# Designing a minibinder against a DinB-like protein

The target is a DinB-like domain-containing protein from Bacilli.

Target sequence: MKKQQILETHKNYQTWLDSLQEMNKEQAMSPYAPGKWSPNEIVMHLAEWDRFTFEERLPVMKEGAKLESFPAFDEFNAKAASRAAEQTFEETVTYAKNERQRITQKLEELDEIEWDKGFHIGDHALSITSYFTDFSQHDEHHKRQIEQVRGS

Starting binder: FSGNRIFKIIIYDRIKKKVKDEKELIEFAEKFYDQFNDDFGGSKKYSKEEVLKIFRDIWKEVLEDEAK

The two are predicted to dock like this:
């Protein structure tokens, strides 16, 4: 994907988050399928990874940088689910919108040439383009999970 | 594994750090089977055998890289 395509997916994602305000509140707090996360937990999961990206990744994504490896994925996700339980769905959606907006504004400011400059996460080579291409796929995956519930 | 690069990096680093043999690989794949499908499965739900194959292929890459 290119900078403009990624920015467009971010804008579409924020429009989709706005649409969640219309979701039935009991449904949003119930698992989307037996043994799975609720929409509230899914949105918090996405928001917490966005917070991590903005606070821990974006400030140091510079040419030649060596960033730390990703956190323990199972522990990170469990903390996000616990935090979701402390909030209403409306609060979680508002939080997710704010966290994604911070990322989008930073990415808009970056010159397109900076998007393809290489850095490392641990020993793995990435760029801003490859990082956000992969996270856009993750967004679409979880969007489909929530949309399954909304369509029933 | 042709899917999400970020997910591959997370699994690669965890395998490199924690997996010493095939028994531990199988245990890790089984432990994270549901999370793999929940976070990165896309439109298809992977079977336990498919997930194990993905994790085994990543482990092969770890072992090849360490041999260098």
């Amino acid at each position: 994907m290119k900078k403009q395509q990624i920015l467009e997916t971010h804008k579409n994602y924020q429009t989709w988050l706005d649409s969640l305000q219309e979701m039935n509140k009991e449904q949003a707090m119930s698992p989307y399928a037996p043994g799975k996360w609720s929409p509230n937990e899914i949105v918090m999961h996405l928001a917490e990874w966005d917070r991590f990206t903005f606070e821990e990744r974006l400030p140091v994504m510079k040419e030649g940088a060596k960033l730390e490896s990703f956190p323990a994925f199972d522990e990170f996700n469990a903390k996000a689910a616990s935090r979701a339980a402390e909030q209403t769905f409306e609060e979680t959606v508002t939080y997710a919108k704010n966290e994604r907006q911070r990322i989008t504004q930073k990415l808009e400011e970056l010159d397109e040439i900076e998007w393809d400059k290489g850095f490392h996460i641990g020993d793995h080579a990435l760029s801003i383009t490859s990082y956000f291409t992969d996270f856009s796929q993750h967004d679409e995956h979880h969007k489909r999970q929530i949309e399954q519930v909304r369509g029933s | 594994f042709s899917g999400n690069r970020i997910f591959k990096i997370i699994i690669y680093d965890r395998i490199k750090k924690k997996v010493k043999d095939e028994k531990e690989l199988i245990e890790f794949a089984e432990k994270f089977y549901d999370q793999f499908n929940d976070d990165f499965g896309g439109s298809k739900k992977y079977s336990k055998e498919e997930v194990l194959k993905i994790f085994r292929d990543i482990w092969k890459e770890v072992l090849e890289d360490e041999a260098k």

All structures and binding outcomes here are computer predictions, not measurements.

## I9V/F40Q

In the binder's first helix, Ile9 lies against target Phe70, His124 and Leu126; in its second, Phe40 meets target Phe73 and His138. Would I9V/F40Q be predicted to bind less well than the starting design, our initial baseline?

Yes, less well. The variant has no reliable modelled placement on the target. Both replacements remove hydrophobic surface, so either could be responsible.

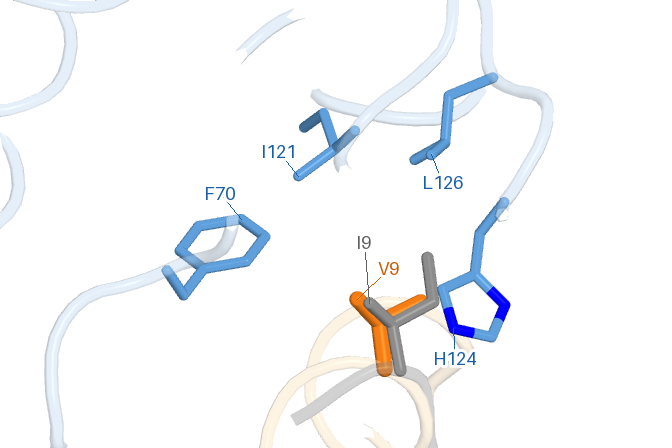
I9V beside target Phe70, Ile121, His124 and Leu126, with the old side chain gray, the new one orange and target residues blue. Here and below, any dashes link polar atoms that lie close in one sampled model; the text counts only contacts that most of the models share.

## I10M

Binder Ile10, in the first helix, rests on target Phe70 and Phe73. What is the expected outcome of I10M?

Probably improved binding, and this variant becomes the baseline. Met10 keeps both partners and also reaches target Trp49. Its longer, flexible side chain likely fits deeper among these aromatic rings.

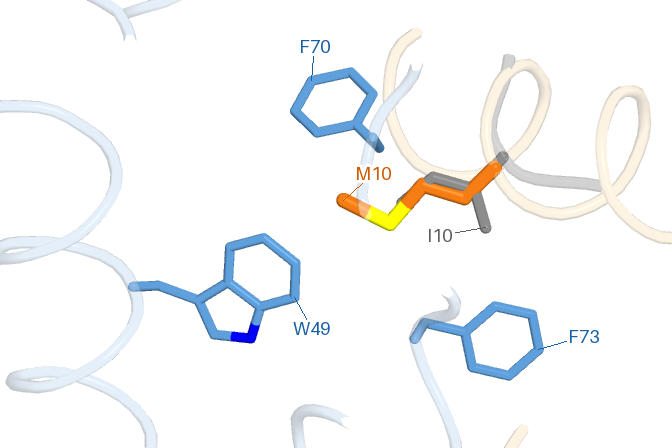
I10M with target Trp49, Phe70 and Phe73.

## I6W/N37R

Binder Ile6 nestles among target Phe70, Leu126, Tyr131, Asp134 and Phe135, its backbone hydrogen-bonded to Asp134. Binder Asn37, in the second helix, grazes target His141. Is I6W/N37R a predicted upgrade?

No, it is a large downgrade. Trp6 reaches target Trp49 but loses Leu126 and the backbone bond, while Arg37 brings positive charge near target Lys36. Binder Asp39 also loses hydrogen bonds to target His138 and His142. Crowding and repulsion may both contribute.

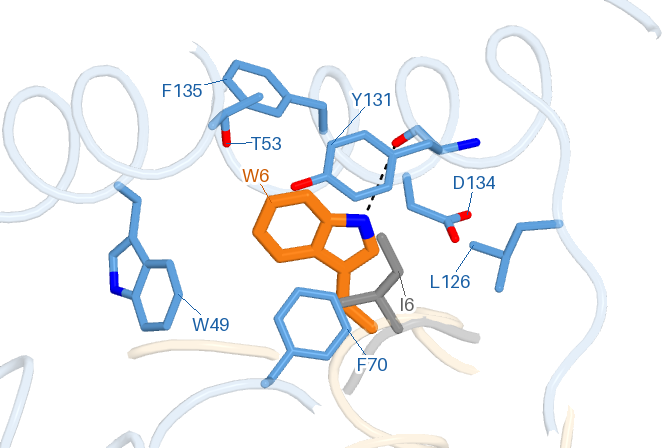
I6W with target Trp49, Phe70, Leu126, Tyr131, Asp134 and Phe135.

## F7N/I11W

Along the binder's first helix, Phe7 leans on target His138 and Ile11 brushes target Phe73. Would F7N/I11W be expected to bind less well than the baseline?

Yes. Neither new side chain holds a lasting contact, and binder Phe32 slips off target Phe73 and Asp74. The lost ring at position 7 or the added bulk at 11 could explain the decline.

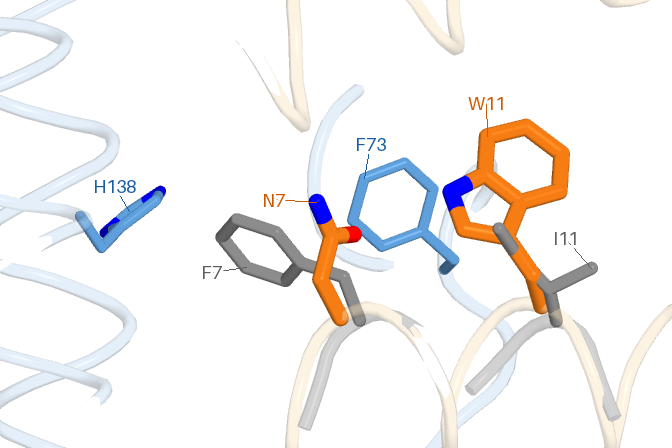
F7N/I11W with target Phe73 and His138.

## F7H/F40M

Binder Phe7 touches target His138, and binder Phe40 now touches only target Phe73. What should we expect from F7H/F40M?

Probably better binding, so both replacements carry forward. His7 and Met40 keep their predecessors' partners. A ring survives at one position and a hydrophobic side chain at the other, but the contacts do not explain the gain.

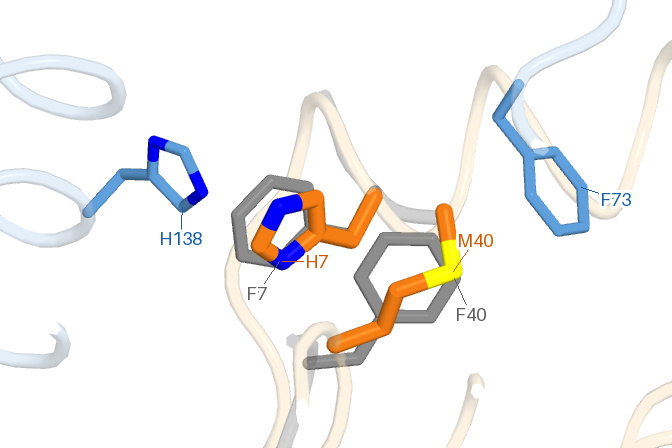
F7H/F40M with target Phe73 and His138.

## I9Q

Binder Ile9 still covers target Phe70, His124 and Leu126. Does I9Q upgrade predicted binding?

No, it is a downgrade. Gln9 retains only His124. A polar amide is probably a poor cover for this largely hydrophobic patch.

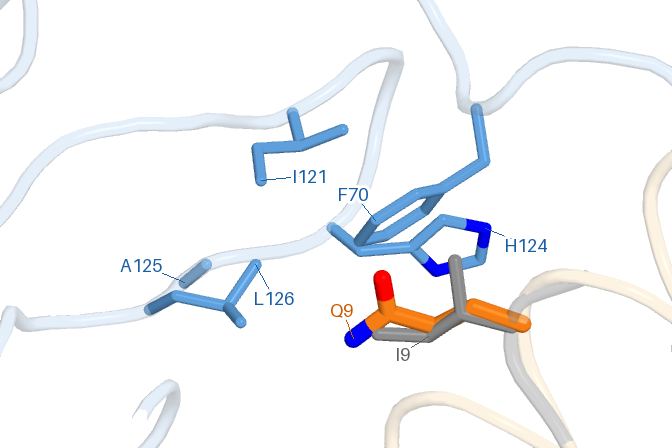
I9Q with target Phe70, Ile121, His124, Ala125 and Leu126.

## S43G

Ser43, in the loop after the binder's second helix, has no consistent target partner. Would S43G weaken predicted binding?

No, it improves it, giving a new baseline. Gly43 only skims target His141, and binder Ile9 loses target Leu126. The contacts say little here, though glycine may let the loop adopt a more comfortable shape.

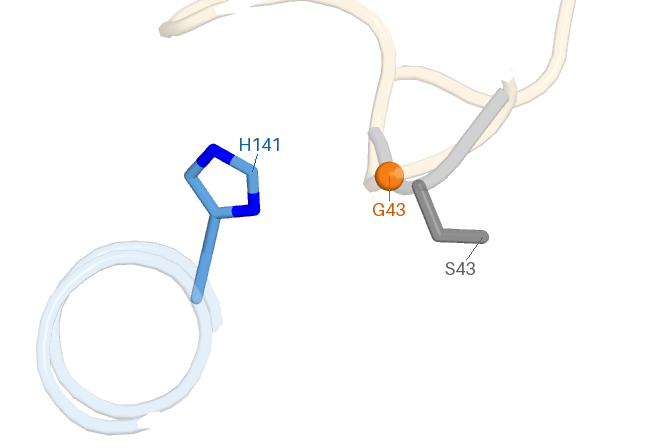
S43G with target His141.

## F32Y

Binder Phe32, in the second helix, sits against target Phe73 and Asp74. What outcome is expected for F32Y?

Probably unchanged binding, so the baseline stays. Tyr32 preserves the packing and adds a hydrogen bond to Asp74. That bond may merely replace those the two groups would make with water.

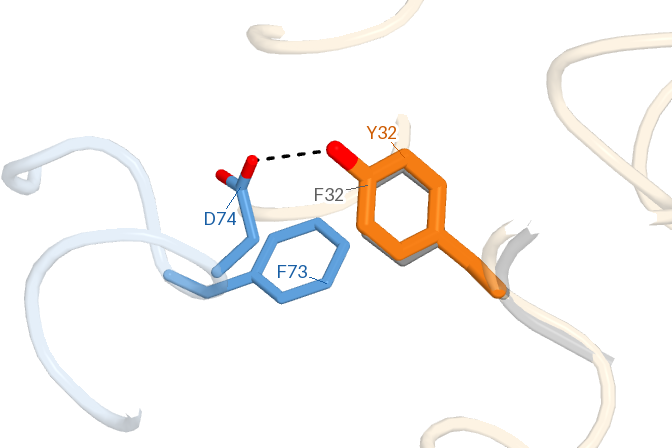
F32Y with target Phe73 and Asp74.

## R5S/G43L

Binder Arg5, early in the first helix, hydrogen-bonds through its backbone to target Asp134, while binder Gly43 lightly touches target His141. Is R5S/G43L an upgrade in the predictions?

No, it is a step down. Ser5 only grazes Asp134, Leu43 hardly meets target Gln148, and binder Met40 leaves target Phe73. The missing backbone bond, a less pliable loop, or both may be the cause.

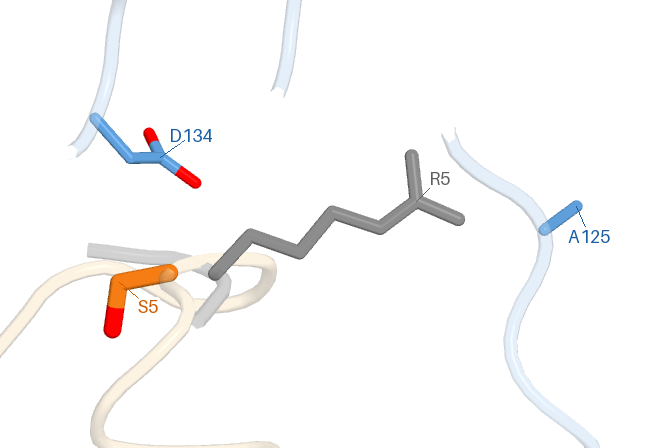
R5S with target Ala125 and Asp134.

## I6Y/I9Q

Binder Ile6 occupies the pocket around target Phe70, Tyr131 and Phe135, and binder Ile9 touches target Phe70 and His124. Would I6Y/I9Q be predicted to bind less well?

Yes, far less well, and no dependable binding arrangement emerges. I9Q was already unfavorable alone on an earlier baseline. The steeper fall suggests that tyrosine, like tryptophan, may be too bulky for position 6.

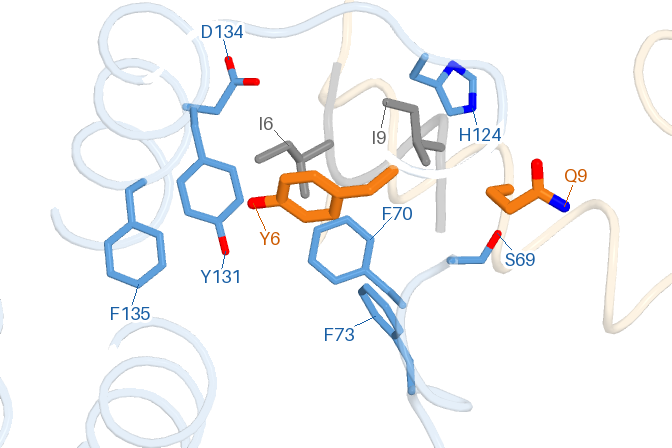
I6Y/I9Q with target Ser69, Phe70, Phe73, His124, Tyr131, Asp134 and Phe135.

## I6S

Binder Ile6 contacts target Phe70, Leu126, Tyr131, Asp134 and Phe135. What is the expected effect of the small, polar replacement I6S?

Probably greatly diminished binding. Ser6 keeps Phe70 and the backbone bond to Asp134, even adding another hydrogen bond to that aspartate, but loses Leu126, Tyr131 and Phe135. Together with the aromatic variants, this suggests that the pocket needs a medium-sized hydrophobic side chain.

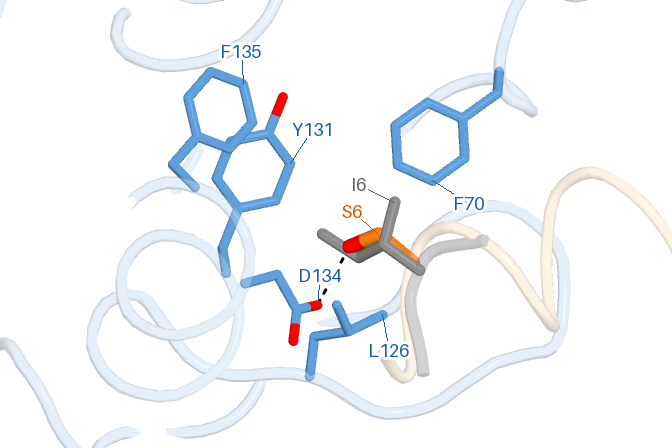
I6S with target Phe70, Leu126, Tyr131, Asp134 and Phe135.

## H7F/F32Y

Binder His7 rests on target His138, and binder Phe32 on target Phe73 and Asp74. Is H7F/F32Y a predicted step up?

No, it is a sideways move, and the baseline stands. Phe7 keeps His138, and Tyr32 again bonds to Asp74. Since F32Y alone is neutral, either ring seems to serve at position 7, hinting that F40M supplied the earlier paired gain.

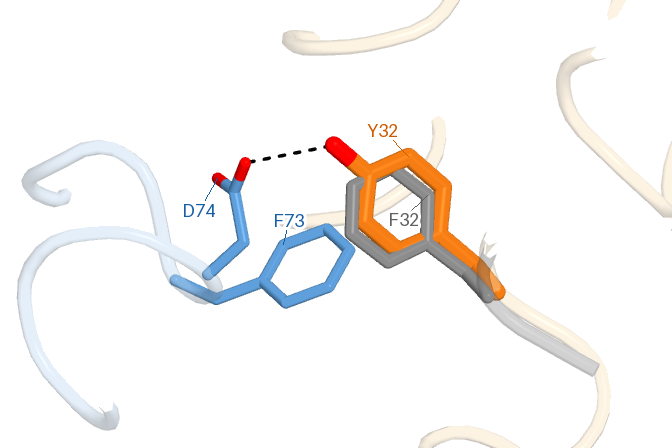
F32Y with target Phe73 and Asp74.

## F32Y/G41S

Binder Phe32 lies on target Phe73 and Asp74, whereas Gly41, in the binder's loop, makes no persistent contact. Would F32Y/G41S be expected to bind less well than the baseline?

No, it is predicted to bind better, and both replacements are kept. Tyr32 bonds to Asp74 as before, and Ser41 finds no regular partner. Because F32Y alone makes little difference, the gain points to G41S or the pairing, perhaps through a steadier loop.

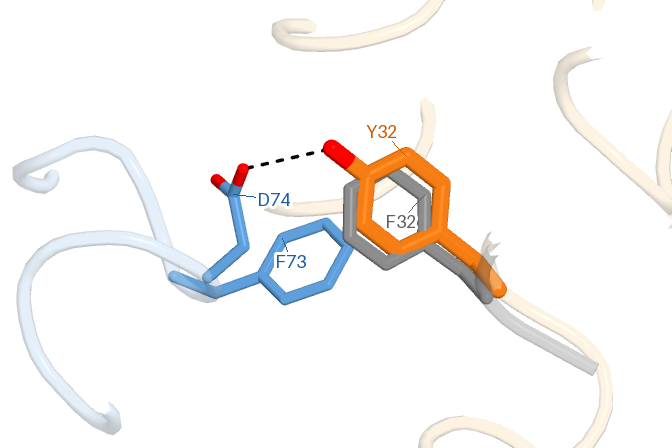
F32Y with target Phe73 and Asp74.

## R5K/K60Q

Binder Arg5 makes its backbone bond to target Asp134, while Lys60, in the binder's third helix, has no stable target contact. What is the outlook for R5K/K60Q?

Probably unchanged binding, so neither is adopted. Lys5 preserves the bond and adds one to the backbone of target Ala125, but binder Asp13 loses its bond to target His124. Gln60 stays unengaged. Lysine, also long and positive, seems an adequate substitute for arginine.

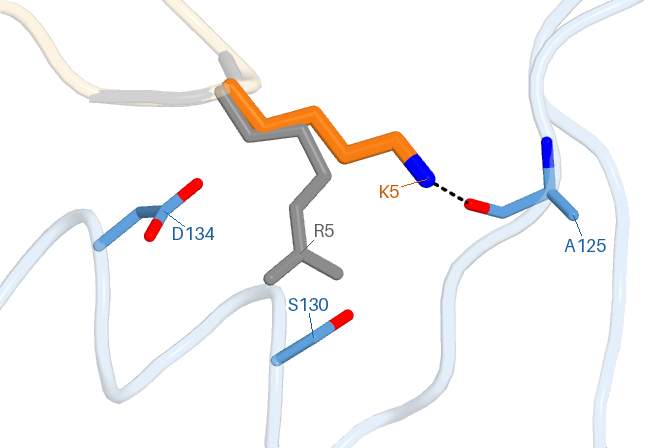
R5K with target Ala125, Ser130 and Asp134.

## G3V/Q35E

Gly3, in the binder's opening loop, has no settled partner. Binder Gln35, in the second helix, touches target Phe73 and hydrogen-bonds to target Asn77. Is G3V/Q35E an upgrade in modelled binding?

Yes, and it becomes the baseline. Val3 remains unengaged and Glu35 keeps the same partners. Elsewhere, binder Asn4 gains a bond to target Gln137, binder Asp13 trades target His124 for Ser69, and target Leu126 shifts from binder Ile6 to Ile9. The first helix may sit better, but neither replacement can be singled out.

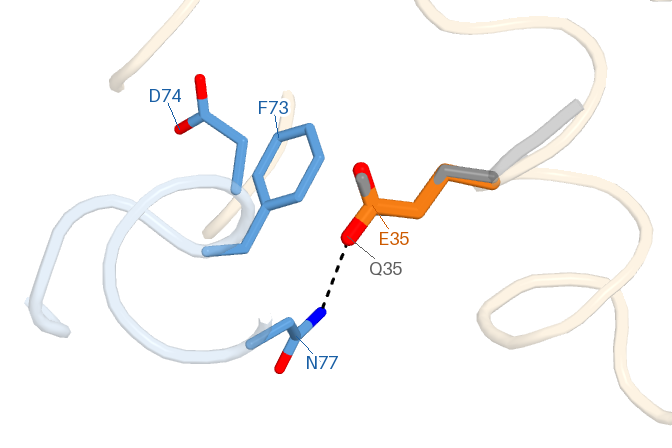
Q35E with target Phe73, Asp74 and Asn77.

## R14F

Binder Arg14, in the first helix, lies along target Ala72 and Phe73 and forms salt bridges with target Asp74 and Glu75. Would R14F lower predicted binding?

Yes, sharply. Phe14 touches Phe73 and Asp74 but cannot form salt bridges. An uncharged ring likely leaves this acidic patch without the positive partner it favors.

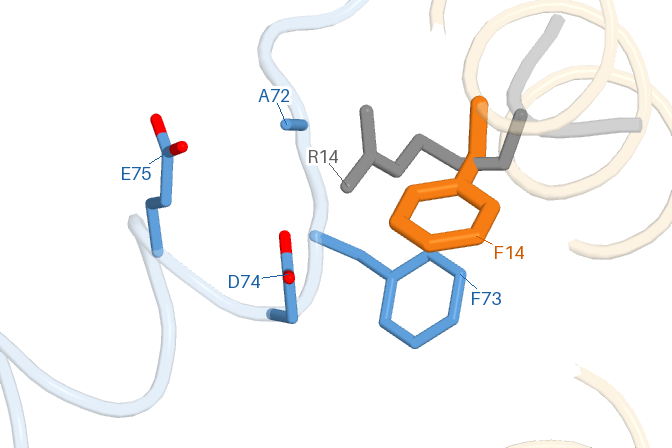
R14F with target Ala72, Phe73, Asp74 and Glu75.

## I9A

Binder Ile9 now spans target Phe70, Ile121, His124 and Leu126. What do we expect of I9A?

Probably weaker binding. Ala9 keeps Phe70 and His124 but cannot reach Ile121 or Leu126, and a salt bridge from binder Lys16 to target Asp123 does not compensate. With the valine and glutamine variants, this suggests that both size and hydrophobicity matter here.

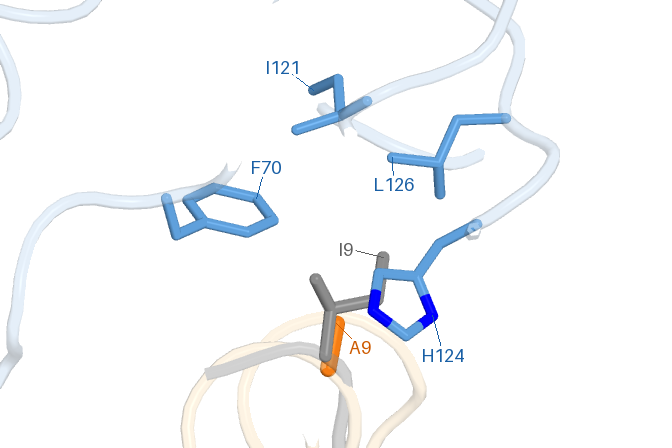
I9A with target Phe70, Ile121, His124 and Leu126.

## R5K/G42L

Binder Arg5 now touches target Ser130 and holds target Asp134 by both its backbone bond and a salt bridge. In the binder's loop, the Gly42 backbone bonds to target Arg144. Is R5K/G42L a predicted upgrade?

No, it is a downgrade. Lys5 keeps the backbone bond and reaches target Ala125, but loses Ser130 and the salt bridge. Leu42 meets target Gln137 and gives up Arg144. The earlier tolerance of R5K casts suspicion on G42L, although that baseline had no salt bridge at position 5 to lose.

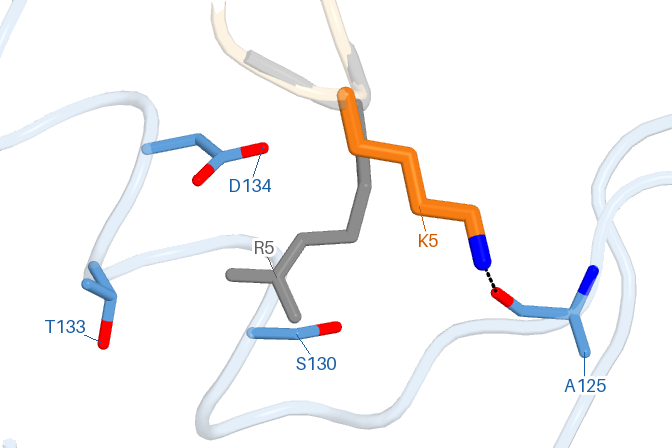
R5K with target Ala125, Ser130, Thr133 and Asp134.

## What the target asks of a binder

The best design carries G3V/F7H/I10M/F32Y/Q35E/F40M/G41S/S43G. It is predicted to bind far better than the start, with a confidently modelled interface.

Final binder: FSVNRIHKIMIYDRIKKKVKDEKELIEFAEKYYDEFNDDMSGGKKYSKEEVLKIFRDIWKEVLEDEAK

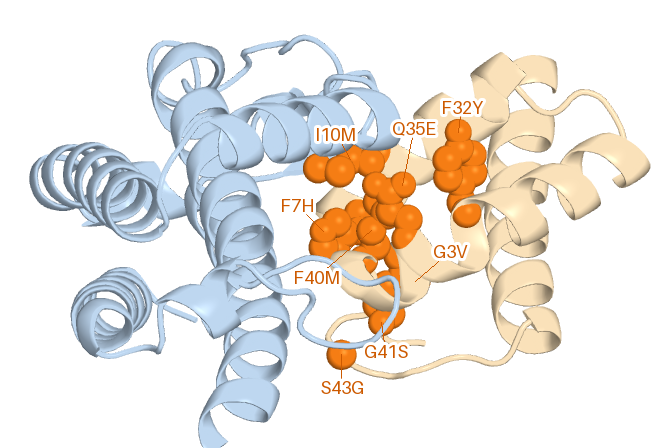
The whole final complex, with the target pale blue, the binder pale orange and side chains that differ from the start as orange spheres.

The predictions favor a hydrophobic face on the binder's first helix: Ile6 among target Phe70, Tyr131 and Phe135, Ile9 across target Ile121, His124 and Leu126, and Met10 reaching target Trp49. They also favor a ring at binder position 7 against target His138, and Met40 with an aromatic residue at 32 against target Phe73.

Around this core, they favor binder Arg14 facing target Asp74 and Glu75, and a long, positive residue at binder position 5 near target Asp134. Binder Asp38 pairs with target Lys36, and binder Asp39 bonds to target His45, Asn77, His138 and His142, though neither aspartate was varied. Glycines at binder positions 42 and 43 offer backbone bonds to target Arg144 and His141.

The predictions argue against shrinking Ile6 or Ile9, making either polar, or removing the charge at 14. Less certainly, since these came in pairs, they disfavor large aromatics at 6, arginine at 37 and leucine in place of the loop glycines.